The target is a RdgB/HAM1 family non-canonical purine NTP pyrophosphatase from the Patescibacteria group, and the sequence shown may be one domain of it. Enzymes of this family clear abnormal purine nucleotides such as ITP and XTP from the cell's nucleotide pool.

Target sequence: MIITFVTTNKHKFREVKGILKDFPFELEQLDMEYEENHDSEIEDIAGSAARKLAKELKKPIIVEDTGLFFEAYDGFPGALPKFIFKALGYKGILKLLEDEGRGAYFKTIVAYCEPGKEPVLFEGIMKGAITKEVYNLEKDEMPYDKIFVPESKTKTISDMSLEEKNSLSQRAEAFLKFGKYILAKQR

The site combines loops and helices. Its loops supply H38 to E41, the stretch from A72 to L80, and E100; its helices supply F83, I84, K86 to L88, G92, K95 and L96. Greasy and aromatic surface therefore lies beside acids (E41, D74, E100) and lysines (K86, K95).

The binder is a 69-residue minibinder, and it starts as follows.

Starting design: GKERIRRALRANARQLREWYANGLISRDKLRRHMKVVRLLQEALEAGVDLENVGMSPAYLGYIIAKLTQ

Predicted complex (target, then binder):
């Protein structure tokens, strides 16, 4: 069985291949941009995108959306970490948290949808804190990995192997739930 | 455009001050979220195309509206 993951993000796809490596289905990337409704919660964003894409592509699909929630800022940026990074960069984000509590969490929503059906959602959460400086600036990875330390650890995600990241990440939690759902559905 | 985003950010700042004046948000919440507005204003004036990266006027209104929900 082939599962189509619609994403332009090569890092997400690489991570998810590792997370699902022991499942008896194959993962394919459909590298395609699609319209997102950015004035909603990540659950609604992912669900709406999955429904629309499944209908347009006429096949089962998955998408994911990841939010980053700063505790000092009442959950801002929320669904918007990509856009806030593009607007402010590392310098602006770190300045935003200067002299504030640095607690934060990632939340990933995986949305699976079959054509004409309601989306099914799977959630993962990783608590931690934002660093005071950027680590491994030149490394080709997702930008927040360089400034986030998971709450049970003493180093950034950037300092972890892919396997170590996948053992604790919010993305791993969400995609493992999806994988188990597909296995149960196939029986 | 740039001028629409500038107006939206000014409107956000006014709304935050009004909520504080009416007791709807704390002084700390006002201070922190005014920092968000100021950093976005600085990015705009430094030439970042905020609309192109997804920060439309409707969207900017949405993110502060959550503070009272």

Binder helices 2 and 3 make nearly all the contacts. On helix 2, K29, R31 and K35 form salt bridges with target acids, while V36, L39 and L40 cover target hydrophobics. On helix 3, I63 rests on target F76, and Y62 and K66 reach target E41. Structures and rankings here are all computed; no experiment stands behind them.

## Variant 1: L40Y + V53A + L67W

This variant swaps L40 on helix 2 and V53 and L67 on helix 3. It ranks worse than the starting design, which stays the working design. Binder L40 covers target L88; Y40 spreads over I84, A87 and L88. A53 still touches K86 and adds A87, and W67 extends from D74 across G75, F76 and G78. Meanwhile, M55 loses I84 and Y62 loses S40. The larger side chains may disturb their neighbors, though the listed contacts alone don't settle why the ranking falls.

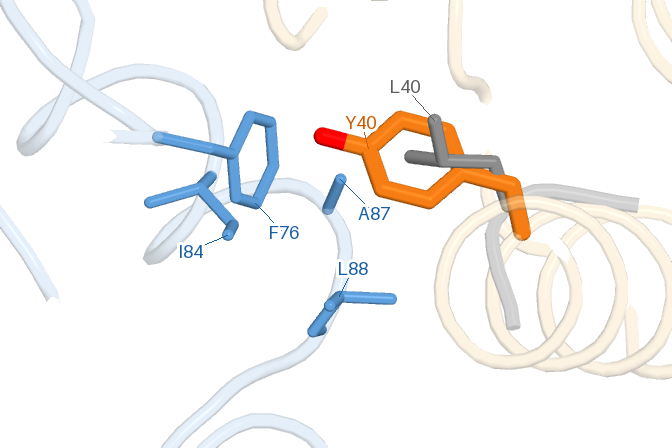
Close-up of L40Y with target residues F76, I84, A87 and L88 in blue, the old side chain in gray and the new one in orange. The close-ups each come from a single predicted structure, whose polar contacts are dashed; only those that persist from model to model count as bonds in the text.

## Variant 2: R31F + K35F + Y59F

Two helix 2 cations and a helix 3 tyrosine all become phenylalanine. The variant ranks far worse, and the working design is unchanged. Before the swaps, binder R31 and K35 both form salt bridges with target E100, K35 also hydrogen-bonds to the backbone of L96, and Y59 rests on L80. Afterward the prediction settles on no definite placement, so there are no new contacts to compare. Losing two positive charges opposite E100 is a likely contributor, but the three swaps can't be separated.

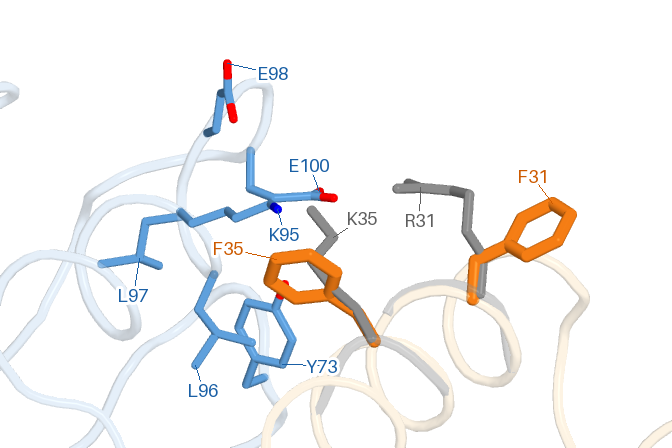
Close-up of K35F and R31F, with the variant laid onto the earlier design's pose, near target residues Y73, K95, L96, L97, E98 and E100.

## Variant 3: R32E + K35E + L39F

All three swaps fall on helix 2: two cations become acids, and a leucine becomes phenylalanine. The variant ranks far worse and is set aside. In the working design, binder R32 hydrogen-bonds to the backbone of target A72 and lies against Y73 and E100, K35 pairs with E100, and L39 covers L96. The variant has no reliable placement to inspect. Acids facing E100 would be expected to repel it, which probably hurts, although L39F may also matter.

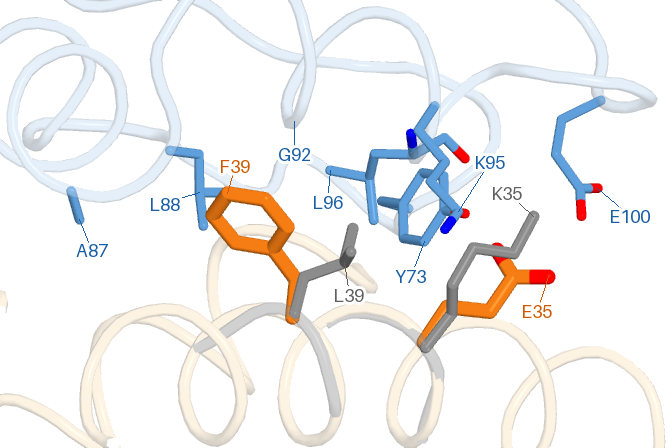
Close-up of K35E and L39F, with the variant laid onto the earlier design's pose, near target residues Y73, A87, L88, G92, K95, L96 and E100.

## Variant 4: K35F + V48L

Here K35F returns, paired with V48L in the loop between helices 2 and 3. The variant ranks worse, so the starting design remains the working design. Binder K35 gives up its salt bridge with target E100 and its hydrogen bond to the backbone of L96; F35 lies on K95 and L96 instead. L48 makes firmer contact with A87 than V48 does. The likeliest reading is that added greasy contact doesn't repay the lost charge pairing at position 35.

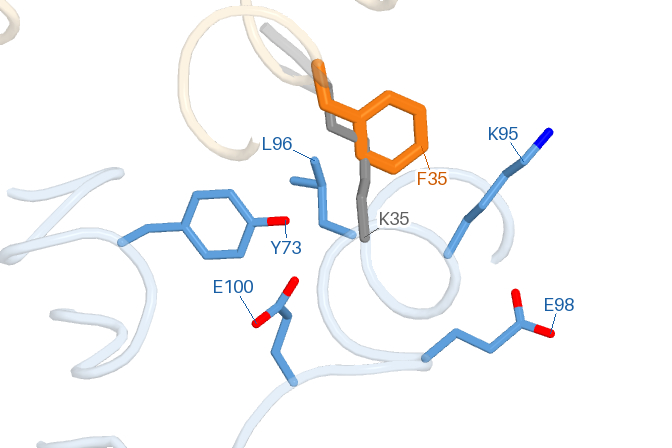
Close-up of K35F with target residues Y73, K95, L96, E98 and E100.

## Variant 5: V36N + L40Y + K66Y

This variant changes two greasy helix 2 residues and a helix 3 lysine. It ranks far worse, and nothing is carried forward. Binder V36 normally sits among target Y73, F76 and L96, L40 covers L88, and K66 forms a salt bridge with E41. With the swaps, the model finds no dependable pose. Polar asparagine is probably a poor fit for V36's greasy surroundings, but the loss of K66's charge comes in the same variant.

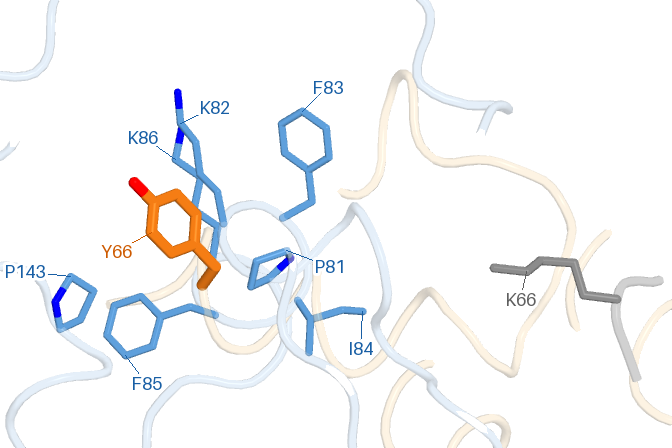
Close-up of K66Y, with the variant laid onto the earlier design's pose, near target residues P81, K82, F83, I84, F85, K86 and P143.

## Variant 6: R32K + H33F + A43K

All three swaps are on helix 2. The variant ranks about level with the working design, which is kept. Binder K32 retains the hydrogen bond to the backbone of target A72 and the contacts with Y73 and E100. F33 trades H33's hydrogen bond to D74 for contact with F76, while still touching Y73. K43 rests on L88, where A43 makes only fleeting contact. Keeping a positive charge at position 32 may explain why that swap is tolerated.

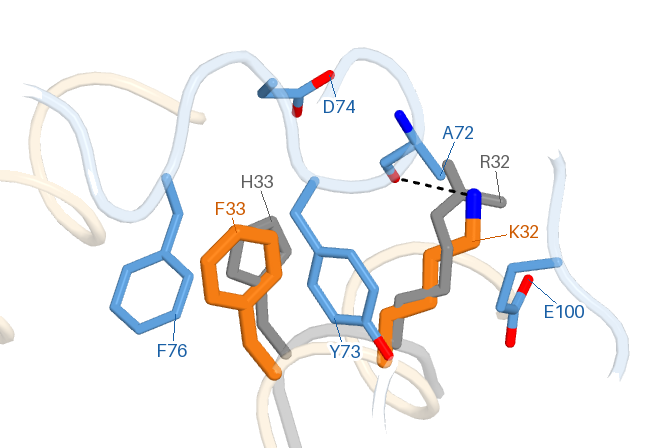
Close-up of R32K and H33F with target residues A72, Y73, D74, F76 and E100.

## Variant 7: W19N + I63F

One swap is on helix 1 and the other on helix 3. The variant ranks better than the starting design and becomes the working design, so both swaps are carried forward. Position 19 has no steady target contact before or after. Binder I63 touches only target F76, whereas F63 covers D74, G75 and F76; nearby Y59 also gains contact with F76 and a hydrogen bond to the backbone of P77. The broader aromatic surface at 63 is the likelier source of the gain, although W19N isn't tested apart from it.

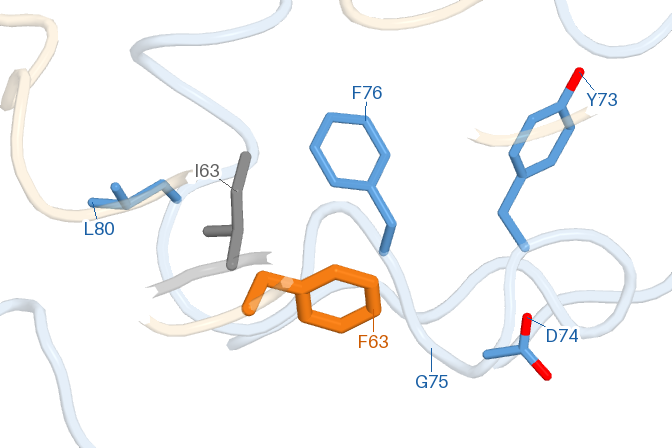
Close-up of I63F with target residues Y73, D74, G75, F76 and L80.

## Variant 8: H33F + V36I + N52D

Two helix 2 swaps join one on helix 3. The variant ranks about the same as the working design, which stays in place. As before, binder F33 gives up the hydrogen bond to target D74 and gains F76. I36 keeps all of V36's contacts with Y73, F76 and L96, and D52, like N52, has no steady contact. Elsewhere, K29 and F63 lose contact with D74, while F63 gains P77. Valine and isoleucine are both branched and greasy, which may be why 36 accepts either.

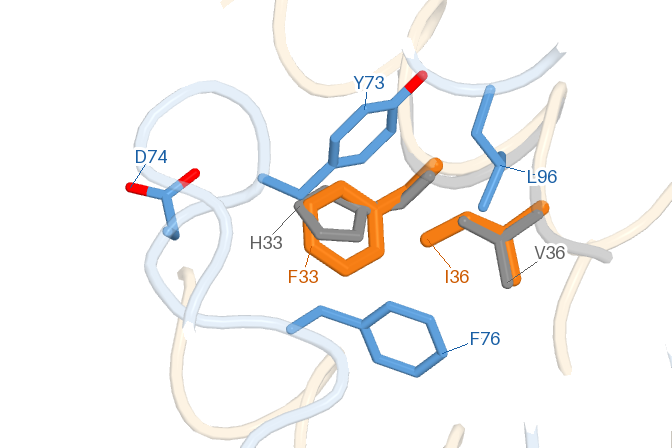
Close-up of V36I and H33F with target residues Y73, D74, F76 and L96.

## Variant 9: H33F + N52D + P57A

H33F and N52D appear again, now with P57A on helix 3. The variant ranks better and becomes the new working design, carrying all three swaps forward with W19N and I63F. Binder F33 lies on target Y73 and F76, and D52 now rests against K86. Position 57 touches nothing in either form. L39 gains G92 and M55 gains H38, while V53 loses K86 and L50 loses A87. H33F and N52D were no improvement alongside V36I, so P57A may matter here, perhaps because alanine suits a helix better than proline.

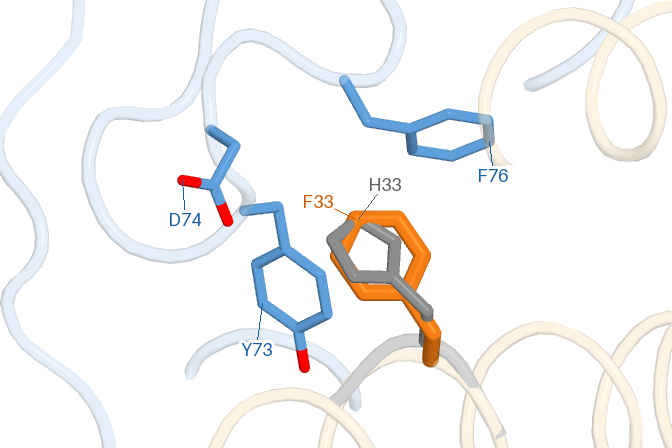
Close-up of H33F with target residues Y73, D74 and F76.

## Variant 10: L60F + F63Y + K66R

Three helix 3 positions change together. The variant ranks worse, and the working design holds. Binder F60 touches target F76 just as L60 does, and R66 keeps the salt bridge with E41. Y63 keeps G75 and F76 but loses D74, and F33 also loses its contact with F76. The extra bulk of F60 may crowd the surface around F76, but the contacts don't show which swap is responsible.

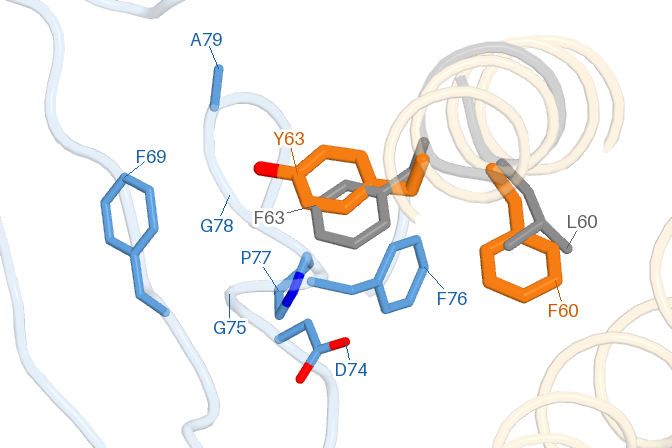
Close-up of F63Y and L60F with target residues F69, D74, G75, F76, P77, G78 and A79.

## Variant 11: F33W + V36I + Y59V

Two swaps fall on helix 2 and one on helix 3. The variant ranks about even with the working design, which is retained. Binder W33 keeps target Y73 and F76 and adds contact and a hydrogen bond with D74. I36 again matches V36. V59 keeps F76, P77 and L80 but loses A79 and Y59's hydrogen bonds to the backbone of P77 and A79. The gain at 33 may offset the loss at 59, though the variant can't prove it.

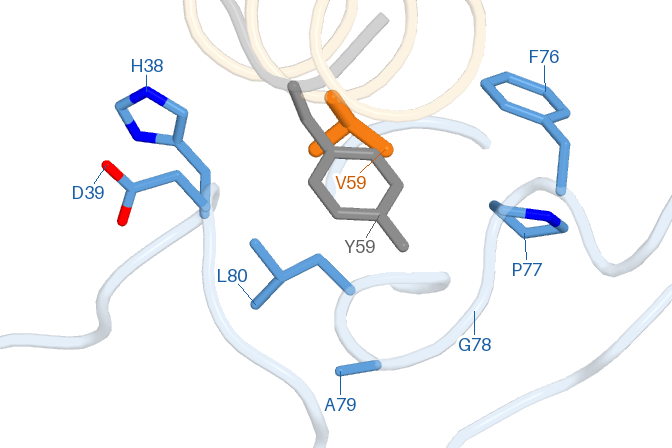
Close-up of Y59V with target residues H38, D39, F76, P77, G78, A79 and L80.

## Variant 12: V36A + L40K + E51V

Two helix 2 swaps accompany one on helix 3. The variant ranks far worse and is dropped. Binder A36 loses target Y73 and F76 and only grazes L96. K40 has no more than weak contact with F76, I84 and L88, and V51 no longer meets F83. K35 regains a salt bridge with E100, yet the ranking still falls steeply. The shrunken greasy contact along helix 2 is the most plausible cause.

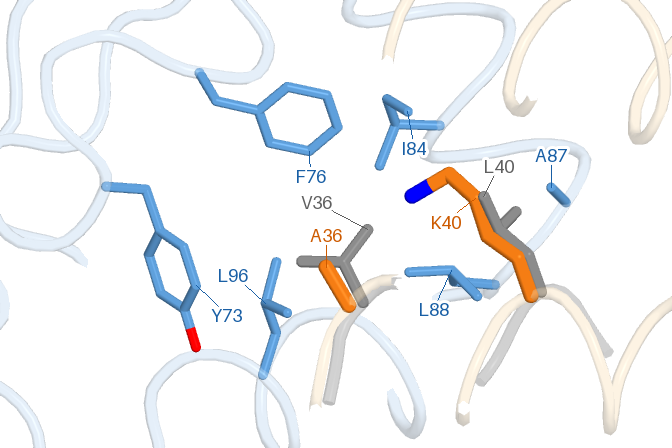
Close-up of V36A and L40K with target residues Y73, F76, I84, A87, L88 and L96.

## Variant 13: L60I + Y62F + F63E

Three helix 3 residues change. The variant ranks worse, leaving the working design as it was. Binder I60 still touches target F76. F62 keeps D39 but loses S40 and the hydrogen bond to E41. E63 gives up D74 and G75, with only a trace of contact left on F76. A charged acid is likely a poor replacement for an aromatic ring beside F76 and D74, though Y62F may add to the loss.

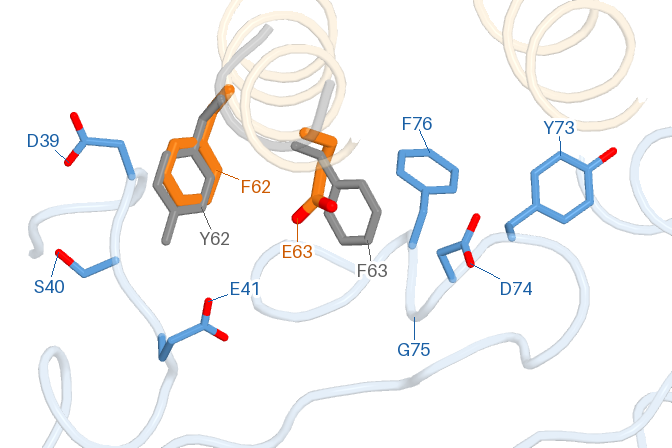
Close-up of Y62F and F63E with target residues D39, S40, E41, Y73, D74, G75 and F76.

## Variant 14: F33Q + E51P

One swap sits on helix 2 and the other on helix 3. The variant ranks far worse, so neither swap is kept. Binder F33 lies firmly on target Y73 and F76; Q33 makes only slight contact with Y73 and D74. P51 still touches F83, but D52 loses K86 and R32 loses its salt bridge with E100. Polar glutamine probably can't replace the aromatic contact at 33, but E51P remains a possible cause too.

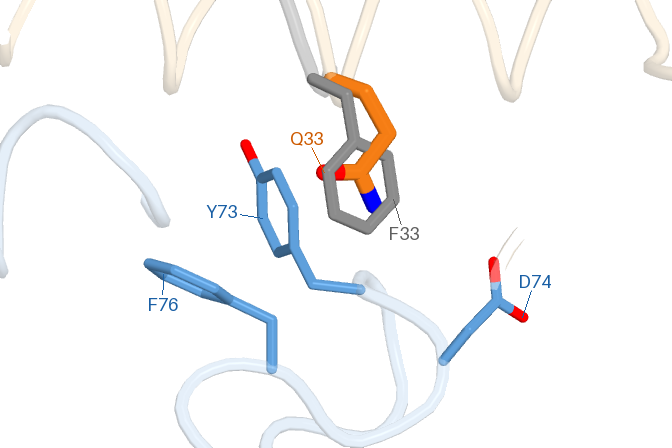
Close-up of F33Q with target residues Y73, D74 and F76.

## Variant 15: L39A + S56M + Y59F

One helix 2 swap joins two on helix 3. The variant ranks about the same, and the working design stands. Binder A39 leaves target G92, K95 and L96 for L88. M56 loses S56's hydrogen bond to the backbone of F83 but covers F76, L80, F83 and I84. F59 keeps F76, P77 and L80 without Y59's backbone hydrogen bonds. M56's larger greasy surface may compensate for what is lost at 39 and 59.

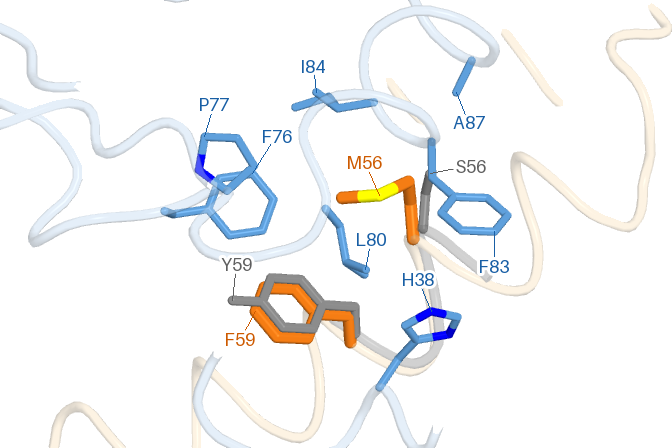
Close-up of Y59F and S56M with target residues H38, F76, P77, L80, F83, I84 and A87.

## The final design

The overall best is the variant 9 design, with W19N, H33F, N52D, P57A and I63F. It ranks far better than the starting design, and its interface is predicted with confidence.

Final design: GKERIRRALRANARQLRENYANGLISRDKLRRFMKVVRLLQEALEAGVDLEDVGMSAAYLGYFIAKLTQ

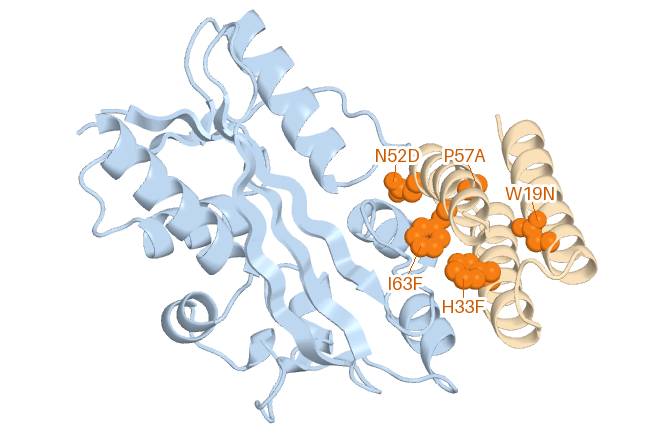
The whole final complex, with the target in pale blue, the binder in pale orange and the side chains that differ from the start as orange spheres.

## What this target wants from a binder

The predictions favor a greasy and aromatic center ringed by matched charges. Target Y73 and F76 anchor that center. Binder position 33 favors an aromatic side chain: phenylalanine is in the best design and tryptophan holds level, while glutamine appears in a variant that falls far. Position 63 favors phenylalanine; tyrosine and glutamate both occur in weaker variants, though never alone. Position 36 accepts valine or isoleucine, whereas asparagine and alanine accompany steep losses. Leucine is the safest choice at 40, where tyrosine and lysine appear only in variants that rank lower.

Around the center, charge should answer charge. Lysine at 35 looks valuable near target E100, since every variant replacing it ranks lower. Position 32 seems to tolerate lysine in place of arginine, while glutamate there belongs to a failed combination. Lysine at 66 suits target E41; arginine keeps that salt bridge but comes in a weaker variant.

Other positions look more forgiving. Phenylalanine or valine at 59 and alanine at 39 appear in variants that hold level, though their partners may mask a cost. The main things to avoid are acids facing E100, polar or undersized side chains against Y73 and F76, and the assumption that more contact always means a better ranking. Because most swaps were tested in company, these remain leanings, and single swaps would be the way to firm them up.